# Mutating an antibody Fv against a PqqD family protein

The target was a PqqD family protein from an Acidobacteriota bacterium.

Target sequence: MCTGPSPMNATLLFEGHTVLRPAPNVVCRRVGGESILVPIRQNVGNLDYVYTLSPVAADVWALLDGRPFDDVVDAICEIYEVDRDTAIADVTALLADLLDVALVSRTD

Starting Fv, numbered sequentially along each chain: VH: EVQLLESGGGLVQPGGSLRLSCAASGFTFDYDAVMWVRQAPGKGLEWVSGIFGNDDSIVYADSVKGRFTISRDNSKNTLYLQMNSLRAEDTAVYYCAYGLGPGKPHGGFDIWGQGTMVTVSS VL: DIQMTQSPSTLSASVGDRVTITCRASQSISKLLAWYQQKPGKAPKLLIYKASTLQSGVPSRFSGSGSGTEFTLTISSLQPDDFATYYCQQLLSDLTFGQGTKVEIK

A model of the two together, with the target as the first chain:
């Protein structure tokens, strides 16, 4: 049963139902209280392409488990007490950066 | 060398129609963002419509919804703008633009055509 | 619908001046902002994307800063080639432009 919502409010790049996942062969490691993404090729980490995640970005990364974009945003809003429009903008900018360097991929 | 070339502009009476074309050479549209932008004489830039990603996500400015239709023909590497029910306020130079560089489509639009003039006047 | 407001609308400056143009979004757009330069009779030219990343081939006297709702384009030492109109554009959703800032010779 549909309660009559408008079409999902989309950003330029992501709709509410969009699913993004960590790319294959990328691992997240905690080093000195920071989270970093390391591409792995043939079981060897490539330190030339390490990507450091802020605490918020690390939380977003952990949420990329098959849930849609809307659910990632909602989870971030629960954690950080931020208004939804701000969370949408920040999550979109982060995921766009990760997509640009192929650390995440679209699977929907 | 990467180029966009708009065509199809001209003089048309209110209520009339025009179809603009934007032909790309030196690259393909297949997985980058494209848009139409217009500029009335002496005025600023106004976004009109765009197609984003390979899933044909299409967005229109409120001022043109229901009157303009954006489309592309990948076999001809060409973007189109069908403009119906034209009004005097639609008078402008129409540009097509494309985002190819790093961080697409949110990396901005780095390739622009020269523009084609549309004049809506009786 | 995200509104983009530029200030000033017109700016008079001399060669060598430091020029600052601002752009404000009606809601957060994070860093999803581009700056363009346009000269009369020409198409816009991309200067900066992602708020602060300089496009290839653009002189280093151009810089951008900001995130969220407030953004700044700075020309550190204005050159004769820099007299033009400048536009910001948000890239979060429906790609709205600011109204433009014309930089004129003083």
């Amino acid at each position: 049963m549909c309660t009559g919502p408008s079409p999902m409010n989309a950003t330029l790049l992501f709709e509410g139902h969009t699913v993004l996942r960590p790319a294959p062969n990328v691992v997240c490691r905690r080093v000195g209280g920071e989270s970093i993404l390391v591409p792995i090729r043939q079981n060897v980490g490539n330190l030339d392409y390490v990507y450091t995640l802020s605490p918020v970005a690390a939380d977003v990364w952990a949420l990329l488990d098959g849930r849609p974009f809307d659910d990632v945003v909602d989870a971030i809003c629960e954690i950080y007490e931020v208004d939804r429009d701000t969370a949408i903008a920040d999550v979109t900018a982060l995921l766009a950066d990760l997509l640009d360097v192929a650390l995440v991929s679209r699977t929907d | 060398e990467v180029q966009l070339l708009e065509s199809g502009g001209g003089l048309v009476q209110p209520g009339g129609s025009l179809r603009l074309s934007c032909a790309a050479s030196g690259f393909t549209f297949d997985y980058d963002a494209v848009m139409w932008v217009r500029q009335a004489p002496g005025k600023g830039l106004e976004w009109v419509s765009g197609i984003f990603g390979n899933d044909d996500s299409i967005v229109y400015a409120d001022s043109v919804k229901g009157r303009f239709t954006i489309s592309r023909d990948n076999s001809k590497n060409t973007l189109y703008l069908q403009m119906n029910s034209l009004r005097a306020e639609d008078t402008a130079v129409y540009y097509c633009a494309y985002g190819l560089g790093p961080g697409k489509p949110h990396g901005g639009f780095d390739i622009w055509g020269q523009g084609t003039m549309v004049t809506v006047s009786s | 619908d995200i509104q983009m407001t530029q200030s000033p609308s017109t700016l008079s400056a001399s060669v060598g001046d430091r020029v600052t143009i601002t752009c404000r979004a009606s809601q957060s757009i994070s860093k999803l902002l581009a700056w363009y330069q346009q000269k009369p009779g020409k198409a816009p030219k991309l200067l900066i994307y992602k708020a602060s990343t300089l496009q290839s081939g653009v002189p280093s006297r151009f810089s951008g800063s900001g995130s969220g709702t407030e953004f700044t384009l700075t020309i550190s030492s204005l050159q004769p080639d820099d007299f033009a109109t400048y536009y910001c554009q948000q890239l979060l959703s429906d790609l709205t432009f600011g109204q433009g800032t014309k930089v004129e010779i003083k």

All structures and binding outcomes here were predicted by computation, and none was measured.

## VL S28R + S93D

VL S28, in CDR-L1, rested against the target's helix at T86, while VL S93, in CDR-L3, only brushed target loop residues A10, T11 and L12. With both mutated, the modelled interaction became much weaker, and the starting Fv remained the working design. No reliable pose emerged, so neither new charge could be singled out.

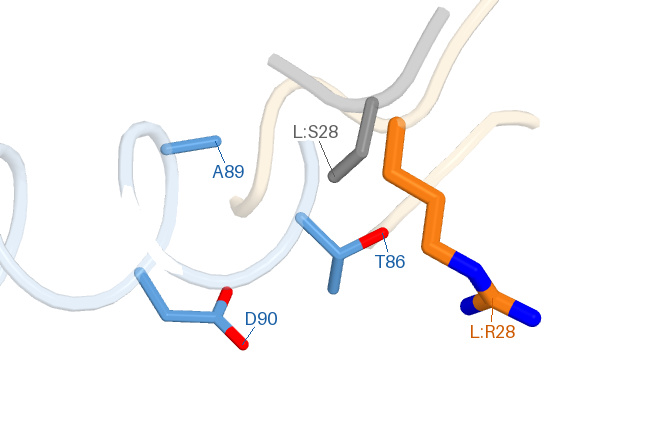
VL S28R near target T86, A89 and D90, with the old side chain gray, the new one orange and target residues blue. Here and below, any dashes link polar atoms that lie close in one sampled model; only those that persist from model to model count as bonds in the text.

## VH S57R + P105N

VH S57, in CDR-H2, grazed target E15, and VH P105, in CDR-H3, packed against target L13. The modelled interaction grew stronger, and this mutant became the working design.

R57 formed a salt bridge with E15 and hydrogen-bonded to the backbone of target T11 and L12. N105 only skimmed L13, while VL Q27 gained contact with target D85. Arginine's reach and positive charge probably suited this loop, though it was not tested alone.

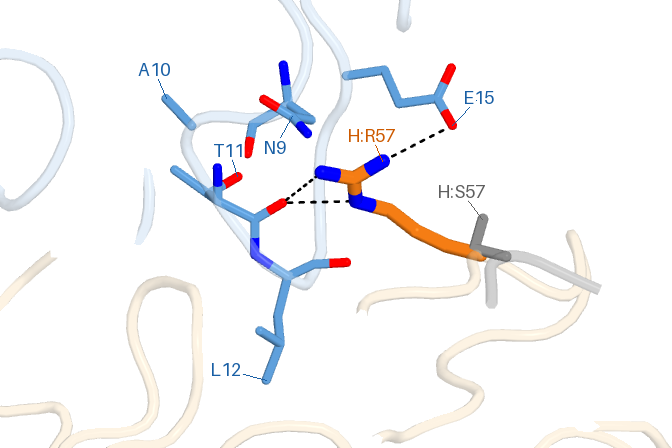
VH S57R beside target T11, L12 and E15.

## VL Q27H + S93L

VL Q27, in CDR-L1, lay against target D85, and VL S93 lightly touched A10 and L12. The modelled interaction held about steady, so neither mutation was kept. L93 packed on target M8 and T11, and VH V59 reached L12, but H27 loosened the contact with D85. The gains and the loss may have cancelled.

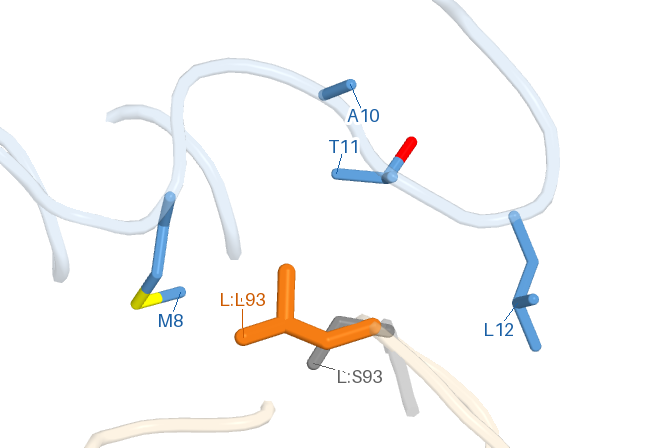
VL S93L among target M8, A10, T11 and L12.

## VH H106Y + VL L92N

VH H106, in CDR-H3, sat against target A96. VL L92, in CDR-L3, spanned loop and helix, packing on target T11, A89 and T92 while its backbone hydrogen-bonded to that of L12.

The modelled interaction weakened sharply, leaving no credible pose, and the pair was dropped. Polar asparagine probably replaced leucine's packing poorly, although the larger tyrosine could also have interfered.

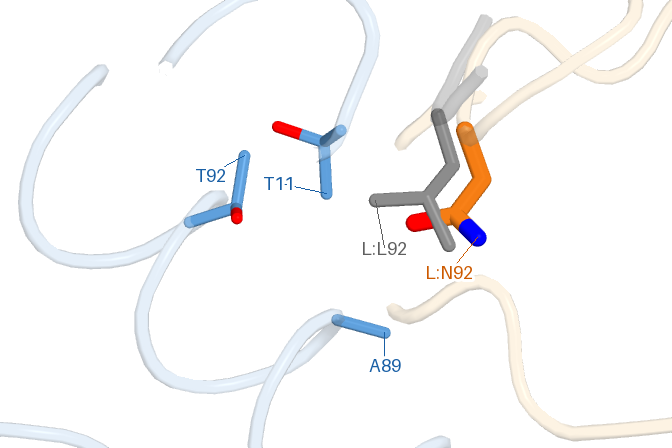
VL L92N near target T11, A89 and T92.

## VL S28E + S93G

VL S28 still met target T86, and VL S93 still grazed the loop. This mutant had a weaker modelled interaction and was set aside.

E28 kept the T86 contact, and G93 just brushed T11. However, the hydrogen bonds from VH R57 to T11 and VL L92 to L12 disappeared, as did VL Q27's contact with D85. Glycine may have loosened CDR-L3, or glutamate may have sat poorly near the acidic helix.

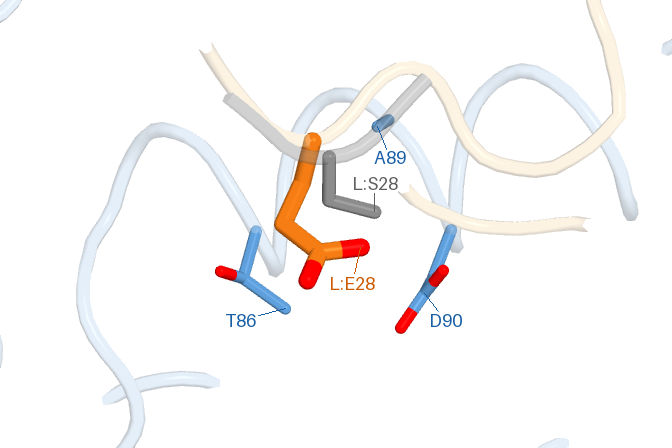
VL S28E beside target T86, A89 and D90.

## VH G101L + VL D94P

Neither VH G101, in CDR-H3, nor VL D94, in CDR-L3, had a steady target contact. Mutating them strengthened the modelled interaction, and both changes entered the working design.

L101 packed against target L12 and L13, and P94 brushed L12. VH K104 gained a backbone hydrogen bond to target D100 and VH N105 packed against it, though VL K50 lost its salt bridge to D97. Covering the target's leucines plausibly helped, and proline may have stiffened CDR-L3.

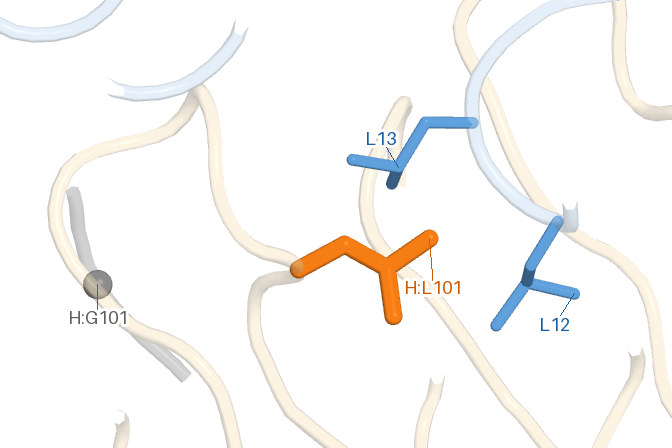
VH G101L beside target L12 and L13, with the old binder laid onto the new pose.

## VH F29I + F52V

VH F29, in CDR-H1, made no lasting target contact, while VH F52, in CDR-H2, packed on L12. The modelled interaction was essentially unchanged, and the working design stayed as it was. I29 made no steady contact either, and V52 still reached L12, suggesting that an aromatic ring was unnecessary there.

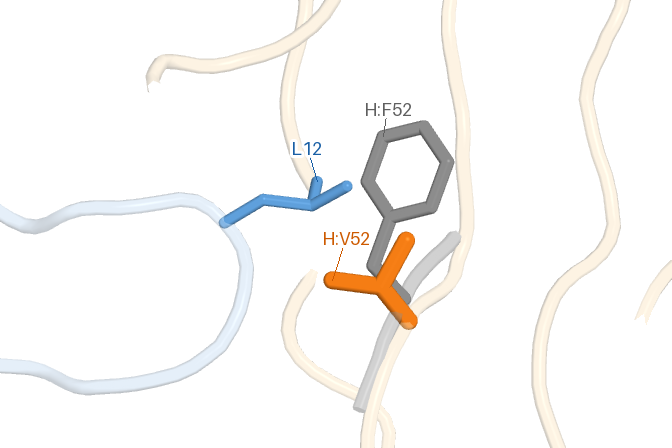
VH F52V next to target L12.

## VH N105S + VL S30N + L92S + S93K

VH N105 packed on target D100 and bonded to it through its backbone. VL S30, in CDR-L1, lay on A89, VL L92 spanned loop and helix, and VL S93 skimmed the loop.

A much weaker modelled interaction ruled this mutant out. No trustworthy pose was found. Losing L92's hydrophobic bulk was a plausible cause, but any of the mutations could have contributed.

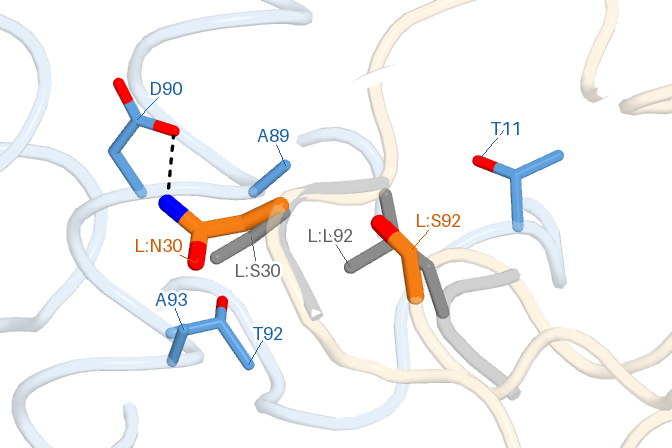
VL L92S and S30N near target T11, A89, T92 and A93.

## VH F29I + F52V + H106G + VL P94W

VH F52 packed on target L12 and VL P94 grazed it. VH F29 had no steady contact, and by now neither did VH H106. The modelled interaction came out stronger, and all four mutations joined the working design.

The mutated positions contacted the target much as before. Elsewhere, VH N105 gained a hydrogen bond to D100's backbone, and VL K50 recovered its salt bridge with D97. Since F29I + F52V had been neutral, H106G or P94W probably helped indirectly, perhaps by resettling the loops.

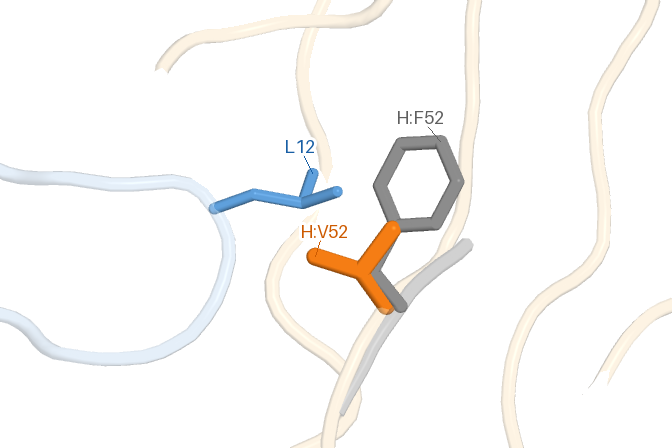
VH F52V beside target L12.

## VH P102V + G103A + VL S30V + L91V

In CDR-H3, VH P102 packed on target L13 and VH G103 made a backbone hydrogen bond to D100. VL S30 touched A89, and VL L91, in CDR-L3, brushed L12.

The modelled interaction became far weaker, and the mutant was discarded without a dependable pose. Proline restricts a backbone and glycine permits unusual turns, so replacing both may have reshaped CDR-H3.

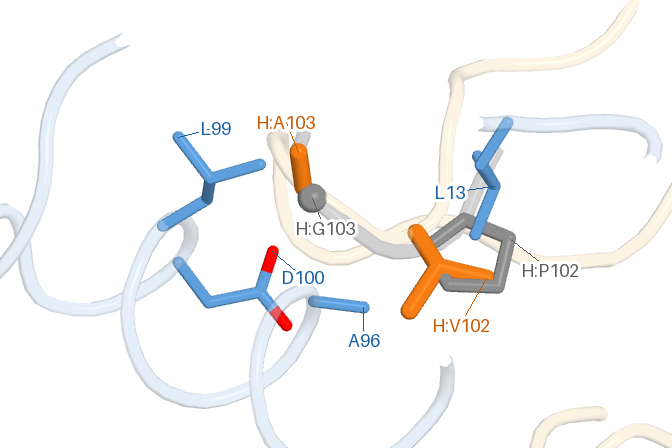
VH G103A and P102V near target L13 and D100, with the mutant laid onto the earlier design's pose.

## VH D55E + VL S30A

VH D55, in CDR-H2, formed a salt bridge with target R106 but lay near the like-charged E15. VL S30 rested on A89. Little changed in the modelled interaction, and neither mutation was adopted.

E55 lost the salt bridge and sat near another acid, target D108. A30 still packed on A89, suggesting that serine's hydroxyl was dispensable.

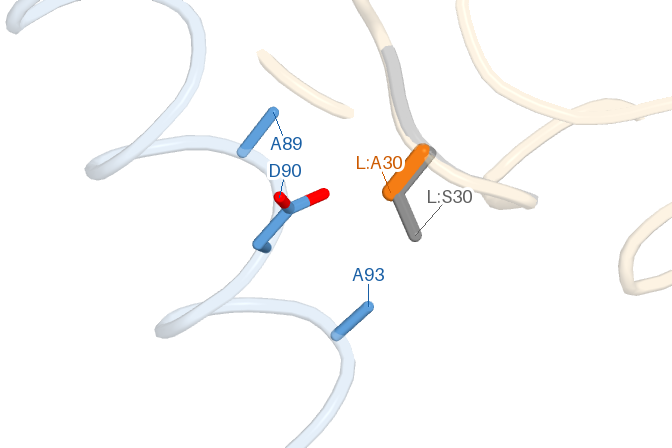
VL S30A against target A89, D90 and A93.

## VH D55Y + R57N + P102W + VL S93E

VH D55 paired with target R106, VH R57 held E15 and the loop backbone, VH P102 lay on L13, and VL S93 now packed on M8. The result was a far weaker modelled interaction, so the working design stood.

No convincing pose remained. Asparagine lacks arginine's reach and charge, and tryptophan may have crowded L13, but these effects could not be separated.

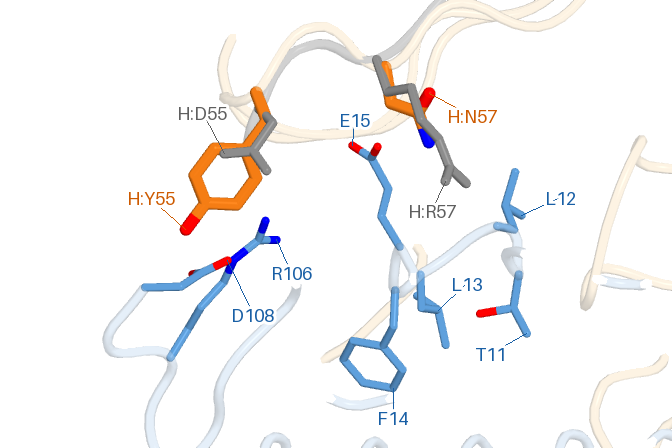
VH R57N and D55Y near target L12, E15 and R106, with the mutant laid onto the earlier design's pose.

## VH R57Q + G103Q + N105S + VL I29Y

VH R57 gripped the target loop, VH G103 and N105 hydrogen-bonded to D100, and VL I29, in CDR-L1, grazed A89. The modelled interaction fell steeply, and nothing was carried forward. With no reliable pose, the cause stayed uncertain, though the mutations could have disturbed the hold on loop and helix together.

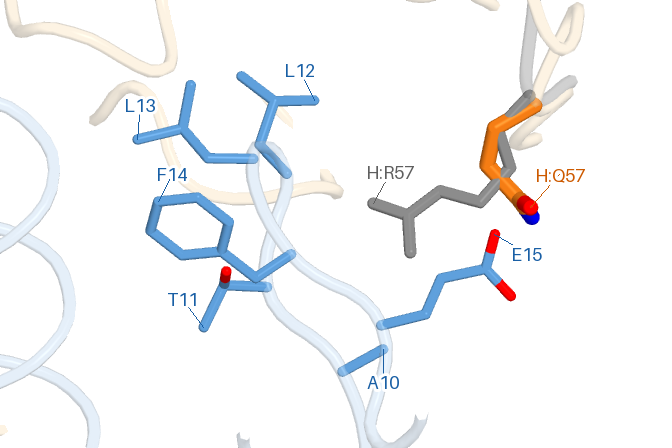
VH R57Q by target T11, L12 and E15, with the mutant laid onto the earlier design's pose.

## VH R57G + P102D

VH R57 contacted target T11, L12 and E15, and VH P102 covered L13. Replacing them weakened the modelled interaction, and the pair was rejected.

Neither new residue kept a steady contact, and the pose shifted. VH L101 left L12 and L13, and VH G103 lost its bond to D100. New contacts from VH D55 to E15 and VH N105 to A96 and D100 apparently fell short of compensating. Glycine offered no side chain, and aspartate was probably a poor partner for leucine.

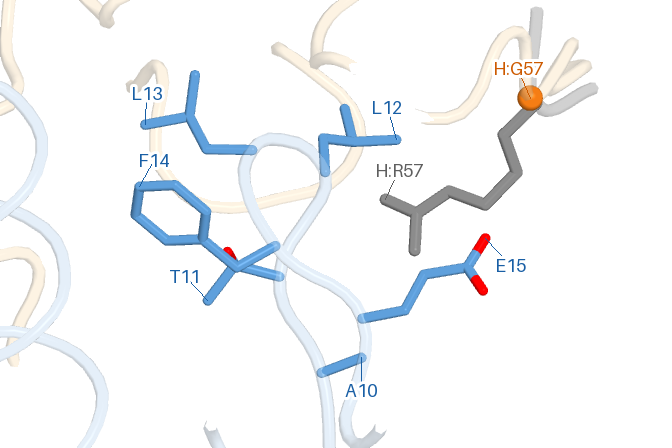
VH R57G near target T11, L12 and E15.

## VH P102T + VL L92Q

VH P102 packed on target L13, and VL L92 on T11, A89 and T92. The modelled interaction was much weaker, and both original residues were retained. There was no credible pose to inspect, but each mutation put a polar group into a largely nonpolar contact, which may have been costly.

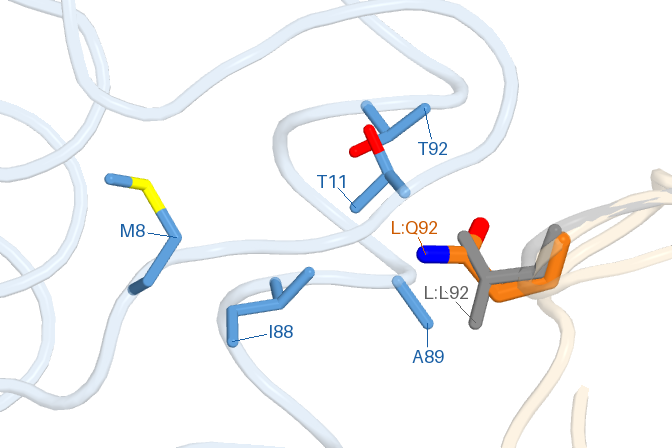
VL L92Q near target T11, A89 and T92.

## VL K50A + L92V

VL K50, in CDR-L2, formed salt bridges with target D97 and D100, while VL L92 lay between loop and helix. The modelled interaction weakened greatly, and this mutant was not kept.

The pose moved, and A50 had no steady contact. V92 preserved the backbone bond to L12 but lost leucine's packing. Both the missing charge and the shorter side chain probably mattered.

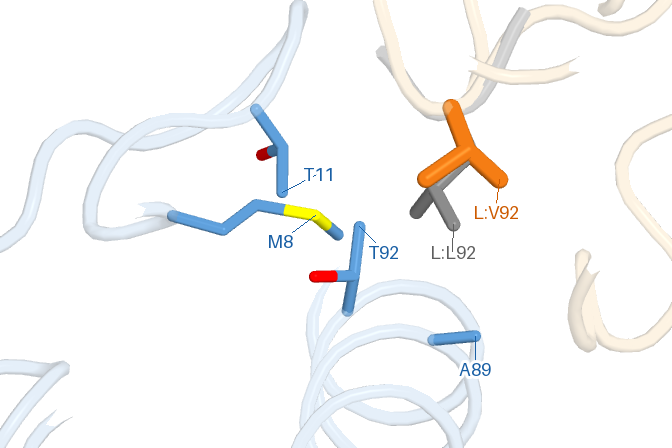
VL L92V among target M8, T11, A89 and T92.

## VH L101I + VL L92I

VH L101 covered target L12 and L13, and VL L92 reached T11, A89 and T92. Swapping both for isoleucine gave a weaker modelled interaction, leaving the working design unchanged.

I101 no longer packed on L12, I92 no longer packed on T92, and VH N105 lost its bond to D100's backbone. Isoleucine branches closer to the backbone than leucine, so shape seemed to matter as well as hydrophobicity.

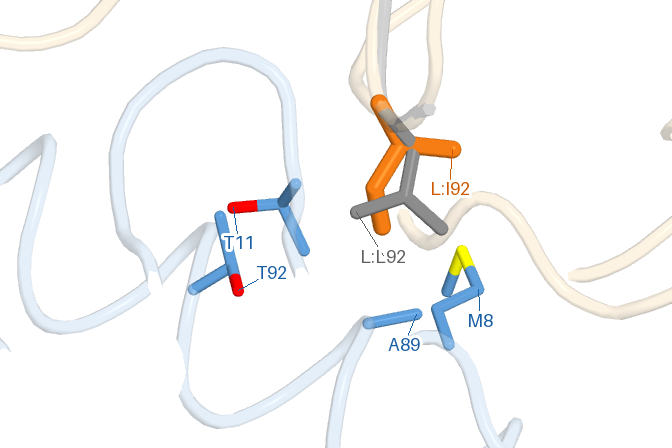
VL L92I among target M8, T11, A89 and T92.

## The final design

The best design carried VH F29I + F52V + S57R + G101L + P105N + H106G and VL D94W. Its modelled interaction was much stronger than the starting Fv's, and its interface was confidently predicted.

Final Fv: VH: EVQLLESGGGLVQPGGSLRLSCAASGFTIDYDAVMWVRQAPGKGLEWVSGIVGNDDRIVYADSVKGRFTISRDNSKNTLYLQMNSLRAEDTAVYYCAYGLLPGKNGGGFDIWGQGTMVTVSS VL: DIQMTQSPSTLSASVGDRVTITCRASQSISKLLAWYQQKPGKAPKLLIYKASTLQSGVPSRFSGSGSGTEFTLTISSLQPDDFATYYCQQLLSWLTFGQGTKVEIK

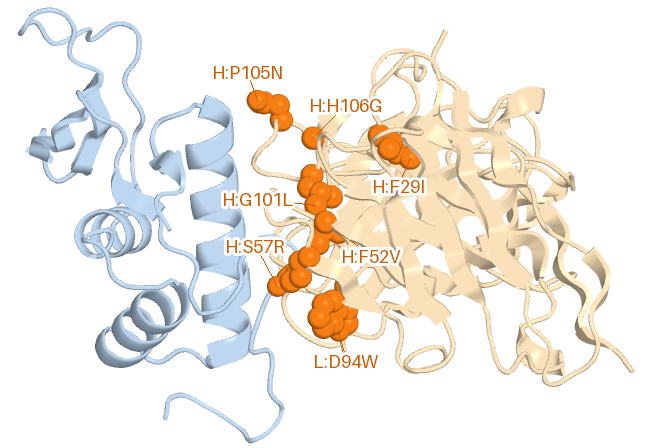
The final complex, with the target pale blue, the binder pale orange and side chains that differ from the start as orange spheres.

## What this target wants from a binder

The predictions favored holding the target's loop and helix together, although mutations always came in groups, so single-position preferences remained inferences.

On the loop, they favored nonpolar cover for L12 and L13, supplied by VH V52, L101 and P102 and VL L95, plus an arginine at VH 57 to reach E15 and the nearby backbone. VL 92 appeared to need leucine to span T11, A89 and T92, since every mutant that replaced it had a weaker modelled interaction.

On the helix, they favored positive charge from VL K31 and K50 against D97, with K50 also reaching D100, and hydrogen bonds from VH G103, K104 and N105 to D100. Small side chains suited VL 28 and 30.

The predictions argued against polar, shorter or differently branched residues at VL 92, replacing VH P102 or G103, and removing the positive charge at VH 57 or VL 50.